Interviewer: The target is sperm-specific class P protein 34 from Rhabditida, possibly a single domain of it: MINVDPPTGNYPATGGNSTHNITSESDSRLAFKVKSSNNEHYRVRPVYGFVDAKGKSKLDINRLPGPPKEDKIVIQYAEVPAEETDPMAPFKAGAQQGEIIVKLIAA

The starting nanobody, numbered sequentially, is: EVQLVESGGGLVQAGGSLRLSCAASGRTFNIHSMGWFRQAPGKERTFVARITLELGWTYYADSVKGRFTISRDNAKNTVYLQMNSLKPEDTAIYYCAASVQEGNQVRLKYWGQGTQVTVSS

Designer: All structures and binding effects here are computed, not measured.

Interviewer: The first candidate has phenylalanine in place of Arg50 and alanine in place of Leu55. In CDR2, Arg50 forms a salt bridge with target Glu99, and Leu55 touches target Ser37. How does recognition change?

Designer: Predicted recognition worsens sharply, with no reliable pose. Losing the charge pair may matter, but so may shrinking Leu55.

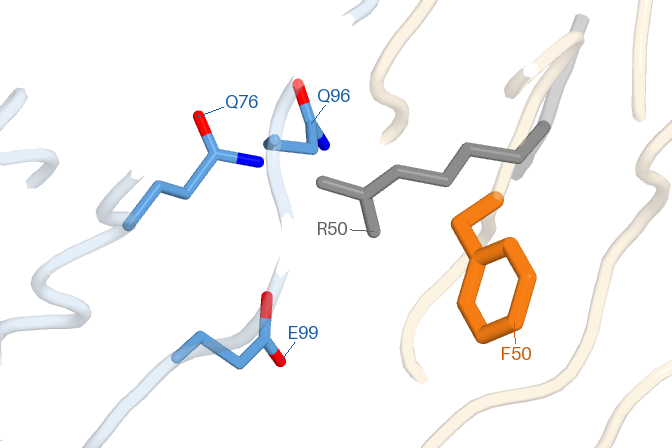
Phenylalanine replacing Arg50 near Gln76, Gln96 and Glu99, with the old side chain gray, the new orange and target residues blue. In every panel, a dashed line is a polar contact in that particular model; the text follows the consensus of the predictions, so the two can differ.

Interviewer: Next, CDR3 takes histidine in place of Asn104, which touches target Ile100 and pairs backbones with Ile101, and valine in place of Leu108, which lacks steady contact. True or false: binding weakens.

Designer: True, in the prediction. Histidine keeps those contacts, reaches target Pro7 and adds a hydrogen bond to Ile101's backbone, so the contacts don't explain the decline.

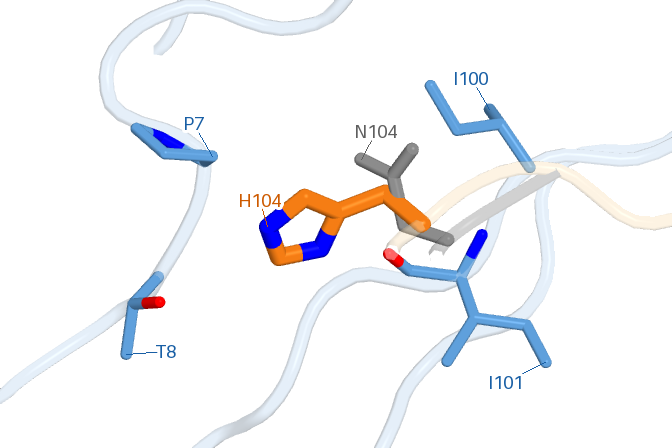
Histidine replacing Asn104 near target Pro7, Ile100 and Ile101.

Interviewer: Consider asparagine in place of CDR1's His32, which hydrogen-bonds to target Glu99, and serine in place of Arg50, Glu99's salt-bridge partner. True or false: this favors binding.

Designer: False; predicted binding is strongly disfavored, and placement becomes uncertain. Both shorter side chains may fall short of Glu99.

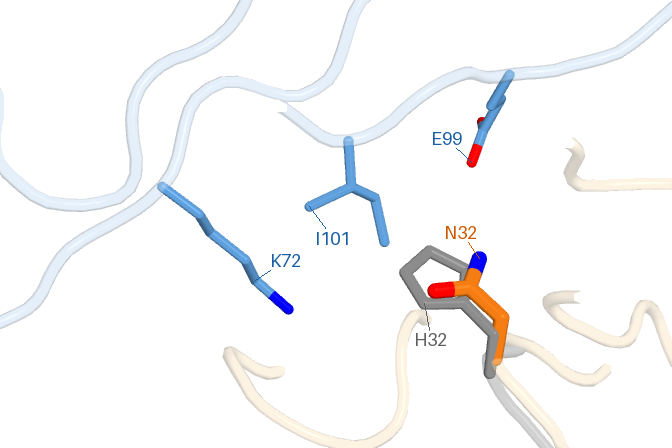
Asparagine replacing His32, overlaid near target Lys72, Glu99 and Ile101.

Interviewer: Does leucine in place of Gln101, which rests on target Ile101, with methionine in place of the non-contacting Leu108, reduce affinity?

Designer: No, predicted affinity stays about level. Leucine also rests on Ile101, suggesting either side chain can cover it, and methionine finds no steady partner. The starting design remains the current lead.

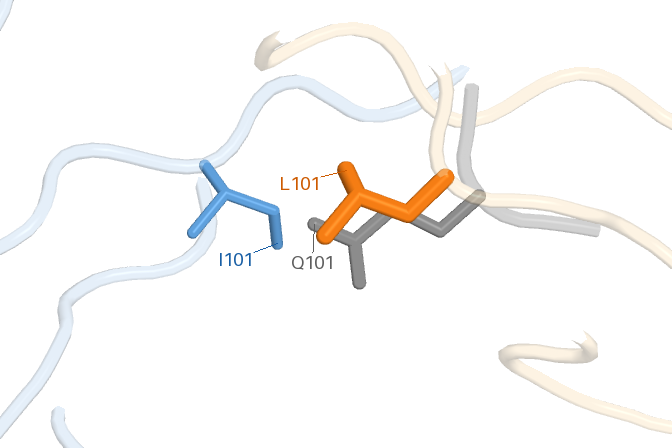
Leucine replacing Gln101 beside target Ile101.

Interviewer: How does isoleucine alone in place of Arg50, the partner of target Glu99, alter recognition?

Designer: Computed recognition is far worse, without a dependable pose. This isolates position 50: a branched hydrocarbon probably cannot replace arginine's reach and polar tip.

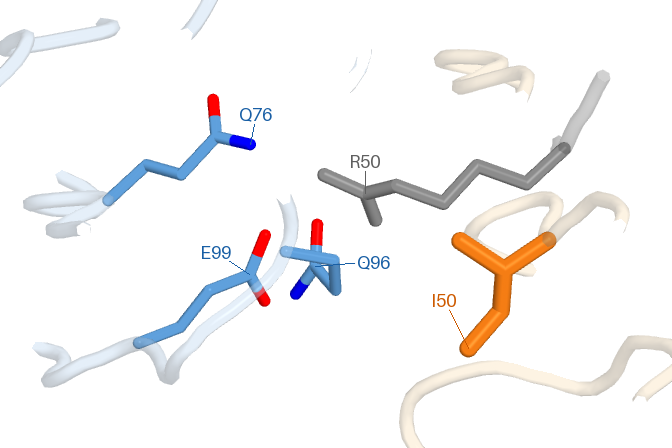
Isoleucine replacing Arg50 near target Gln76, Gln96 and Glu99.

Interviewer: Take glycine in place of that same Arg50, and arginine in place of Leu55, which touches target Ser37. True or false: binding weakens.

Designer: True, predicted binding is much weaker, with no settled pose. An arginine at 55 apparently cannot substitute for one at 50, and may itself be unwelcome.

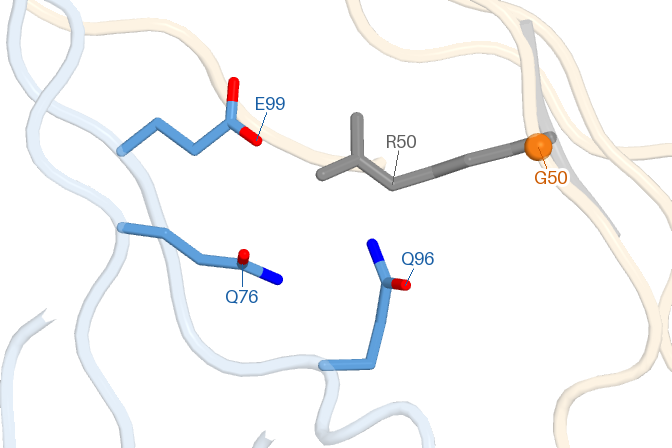
Glycine replacing Arg50, overlaid near target Gln76, Gln96 and Glu99.

Interviewer: Now CDR2 takes phenylalanine in place of Leu55, against target Ser37, and histidine in place of Tyr59, against target Lys35. True or false: this favors binding.

Designer: True, as modelled, and this becomes the current lead. Phe55 covers both Ser37 and target Lys72, while His59 touches target Phe91 and hydrogen-bonds to its backbone. The new contacts may outweigh Arg50's salt bridge, which disappears, though neither substitution can be credited alone.

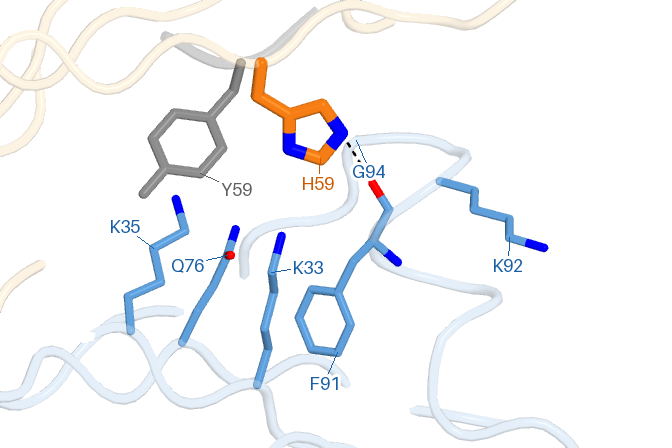
Histidine replacing Tyr59 near target Lys35, Phe91 and Gly94.

Interviewer: Arg50 now hydrogen-bonds to target Gln96. CDR3's Val106 pairs backbones with target Glu99 and touches it and Ile101. Does histidine in place of Arg50, with tyrosine in place of Val106, reduce affinity?

Designer: Yes, predicted affinity falls steeply, and no convincing pose emerges. Histidine lacks arginine's reach, and tyrosine may crowd the paired backbones.

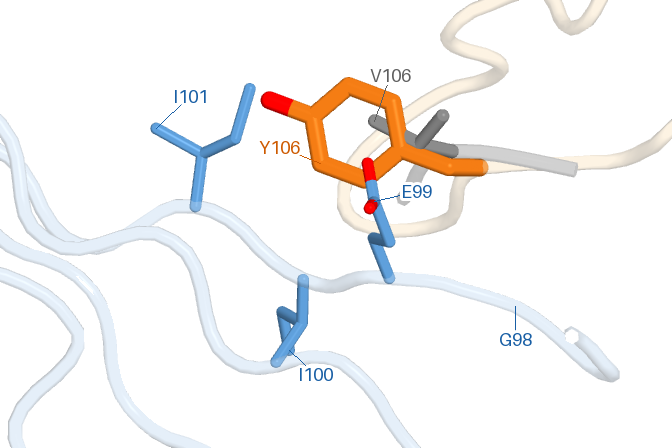
Tyrosine replacing Val106, overlaid near target Glu99, Ile100 and Ile101.

Interviewer: What about lysine in place of His32, bonded to target Glu99, and arginine in place of His59, against target Phe91? How does recognition respond?

Designer: It worsens greatly in the prediction, leaving the pose unresolved. Both add positive charge against a lysine-rich face, which may cause repulsion.

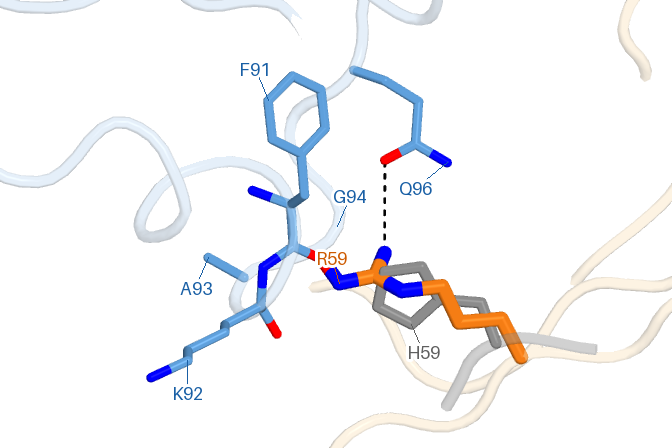
Arginine replacing His59 near target Phe91, Lys92 and Gln96.

Interviewer: Histidine goes in place of both Phe55, on target Ser37 and Lys72, and Val106, on target Glu99 and Ile101. True or false: binding weakens.

Designer: True, markedly so by prediction, with no trustworthy pose. Polar rings may serve poorly where nonpolar side chains were packing.

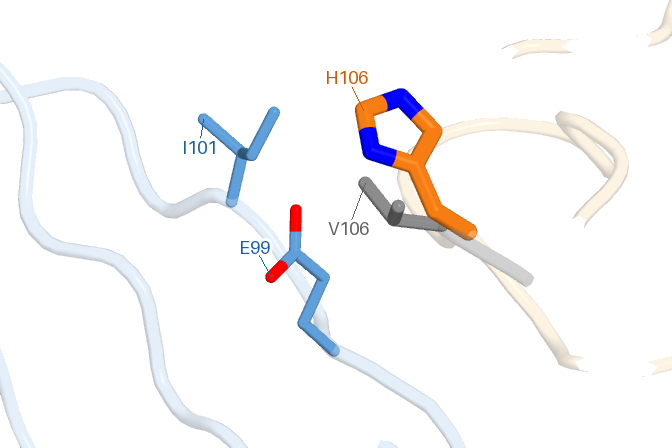
Histidine replacing Val106 near target Glu99 and Ile101.

Interviewer: True or false: phenylalanine alone in place of His32, which hydrogen-bonds to target Glu99, favors binding.

Designer: True, predicted binding improves, and this is now the current lead. Phe32 gives up the hydrogen bond and lies against target Val74 and Ile101. Covering that hydrophobic patch seems to be worth more.

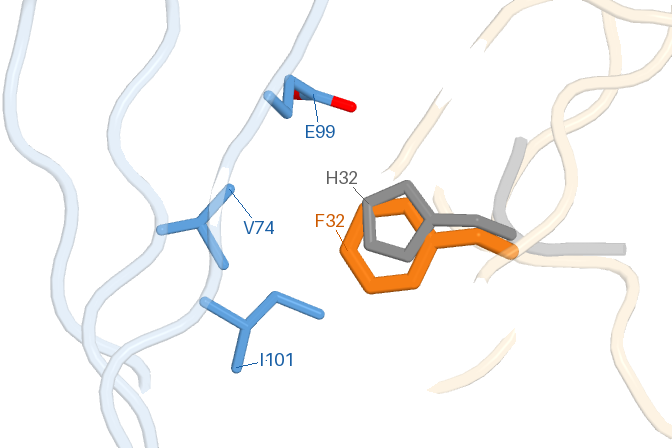
Phenylalanine replacing His32 near target Val74, Glu99 and Ile101.

Interviewer: His59 now hydrogen-bonds to target Lys35, and Leu108 still lacks steady contact. Does tyrosine in place of His59, with phenylalanine in place of Leu108, reduce affinity?

Designer: No, it raises predicted affinity, and both carry forward into the current lead. The restored Tyr59 leans on Lys35, and Phe108 just grazes target Gln96. The binder's Arg50 and framework residues Phe37 and Phe47 also begin packing against Gln96, so the gain may come from a snugger fit there.

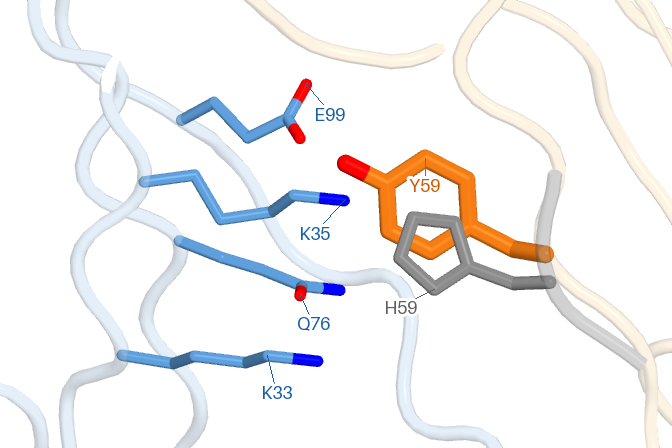
Tyrosine replacing His59 near target Lys33, Lys35 and Gln76.

Interviewer: How does methionine in place of Phe32, which covers target Val74 and Ile101, alter recognition?

Designer: Predicted recognition deteriorates badly, with no reliable placement. Methionine is hydrophobic but flexible; since histidine is tolerated here, a flat ring probably matters.

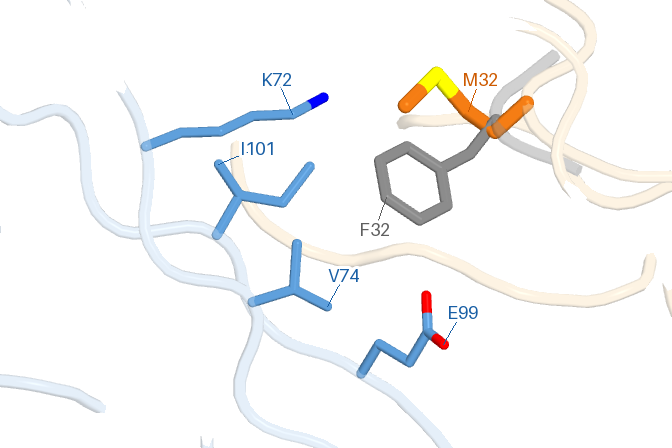
Methionine replacing Phe32 near target Val74 and Ile101.

Interviewer: True or false: leucine in place of Tyr59, which leans on target Lys35, weakens binding.

Designer: True, modelled binding is far weaker. Leucine touches target Gly94 and Gln96 instead. Elsewhere, binder Phe32 gains contact with target Glu99, and binder Lys65 and Asn104 gain hydrogen bonds to the target backbone. But Phe37 and Arg50 stop packing against Gln96, and Phe47 leaves Gly94. A ring at 59 may help seat this side of the interface.

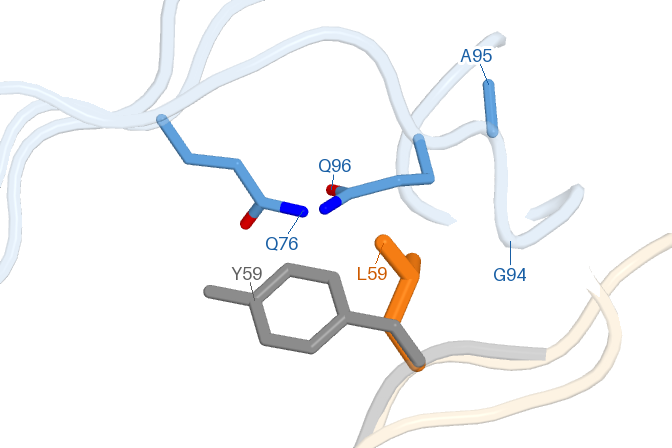
Leucine replacing Tyr59, overlaid near target Gln76, Gly94 and Gln96.

Interviewer: Take leucine in place of Phe32, on target Val74 and Ile101, and alanine in place of CDR3's Arg107, which has no steady partner. True or false: this favors binding.

Designer: False; predicted binding suffers heavily, and the pose is uncertain. That fits a preference for a ring at 32, though alanine could contribute.

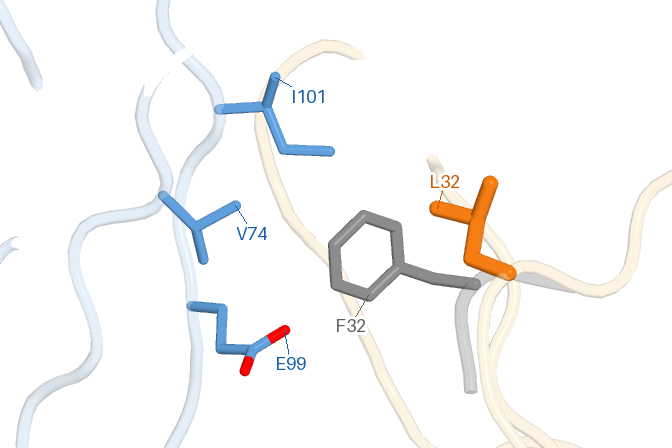
Leucine replacing Phe32 near target Val74, Glu99 and Ile101.

Interviewer: Does glutamine alone in place of the unpartnered Arg107 reduce affinity?

Designer: No, computed affinity hardly moves, and the current lead stays. Glutamine only brushes target Tyr77, so a positive charge seems unnecessary here.

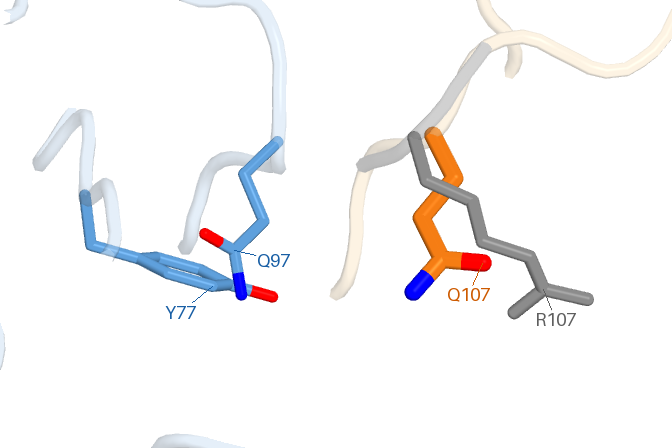
Glutamine replacing Arg107 near target Tyr77 and Gln97.

Interviewer: Asn104 touches target Ile100 and Ile101 and pairs backbones with the latter. How does glycine in place of Asn104 alter recognition?

Designer: Predicted recognition is much poorer, without a credible pose. Glycine could still make the backbone bond, but it removes side-chain packing and probably loosens the loop.

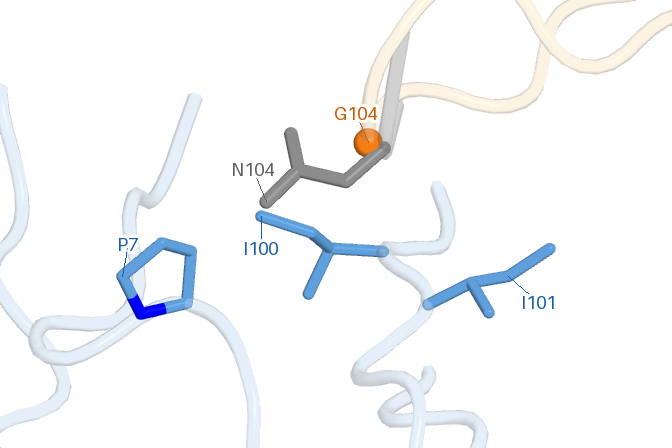
Glycine replacing Asn104 near target Pro7, Ile100 and Ile101.

Interviewer: Consider tyrosine in place of Phe32, on target Val74 and Ile101, and asparagine in place of CDR2's Glu54, which forms a salt bridge with target Lys72. True or false: binding weakens.

Designer: True, it is predicted to be far weaker, with no clear pose. The added hydroxyl may suit the hydrophobic patch poorly, and asparagine removes the charge pair; either could be responsible.

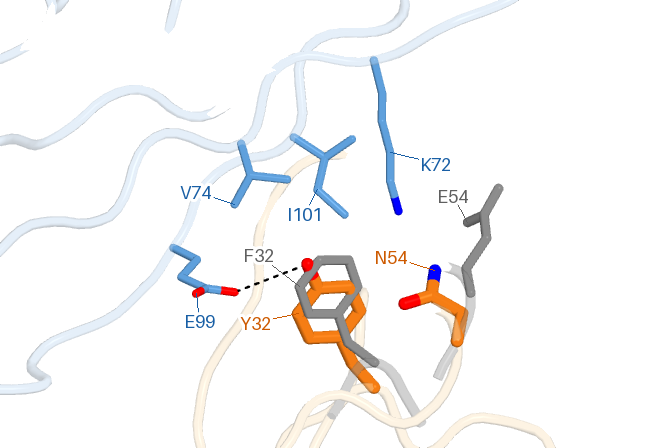
Tyrosine replacing Phe32 and asparagine replacing Glu54 near target Lys72, Val74 and Ile101.

Interviewer: Which design comes out best overall?

Designer: The one with phenylalanine in place of His32, Leu55 and Leu108, and Tyr59 restored. It has a confidently modelled interface and far better predicted binding than the start: EVQLVESGGGLVQAGGSLRLSCAASGRTFNIFSMGWFRQAPGKERTFVARITLEFGWTYYADSVKGRFTISRDNAKNTVYLQMNSLKPEDTAIYYCAASVQEGNQVRFKYWGQGTQVTVSS

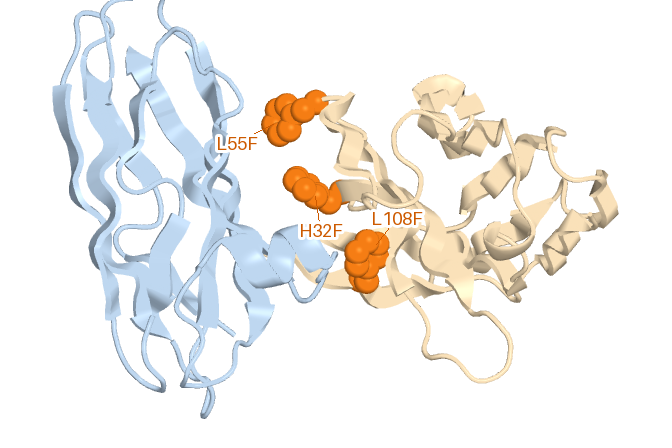
The final complex, with the target pale blue, the binder pale orange and side chains differing from the start as orange spheres.

Interviewer: What does this target want from a binder?

Designer: The predictions favor aromatic rings: Phe32 over target Val74 and Ile101, Phe55 over target Ser37 and Lys72, and Tyr59 against target Lys35, beside the binder's untested Trp57. They favor a long, positive Arg50 reaching target Gln96 and Glu99, with framework phenylalanines around Gln96. The retained Glu54 supplies a negative charge for target Lys72, though its role is not isolated.

In CDR3, they favor keeping Asn104 and the compact Val106, whose backbones pair with target Ile101 and Glu99. Binder positions 101 and 107 tolerate the leucine and glutamine tried. The predictions argue against replacing Arg50, losing the rings at 32 and 59, or putting glycine at 104, and, less certainly, against bulk at 106.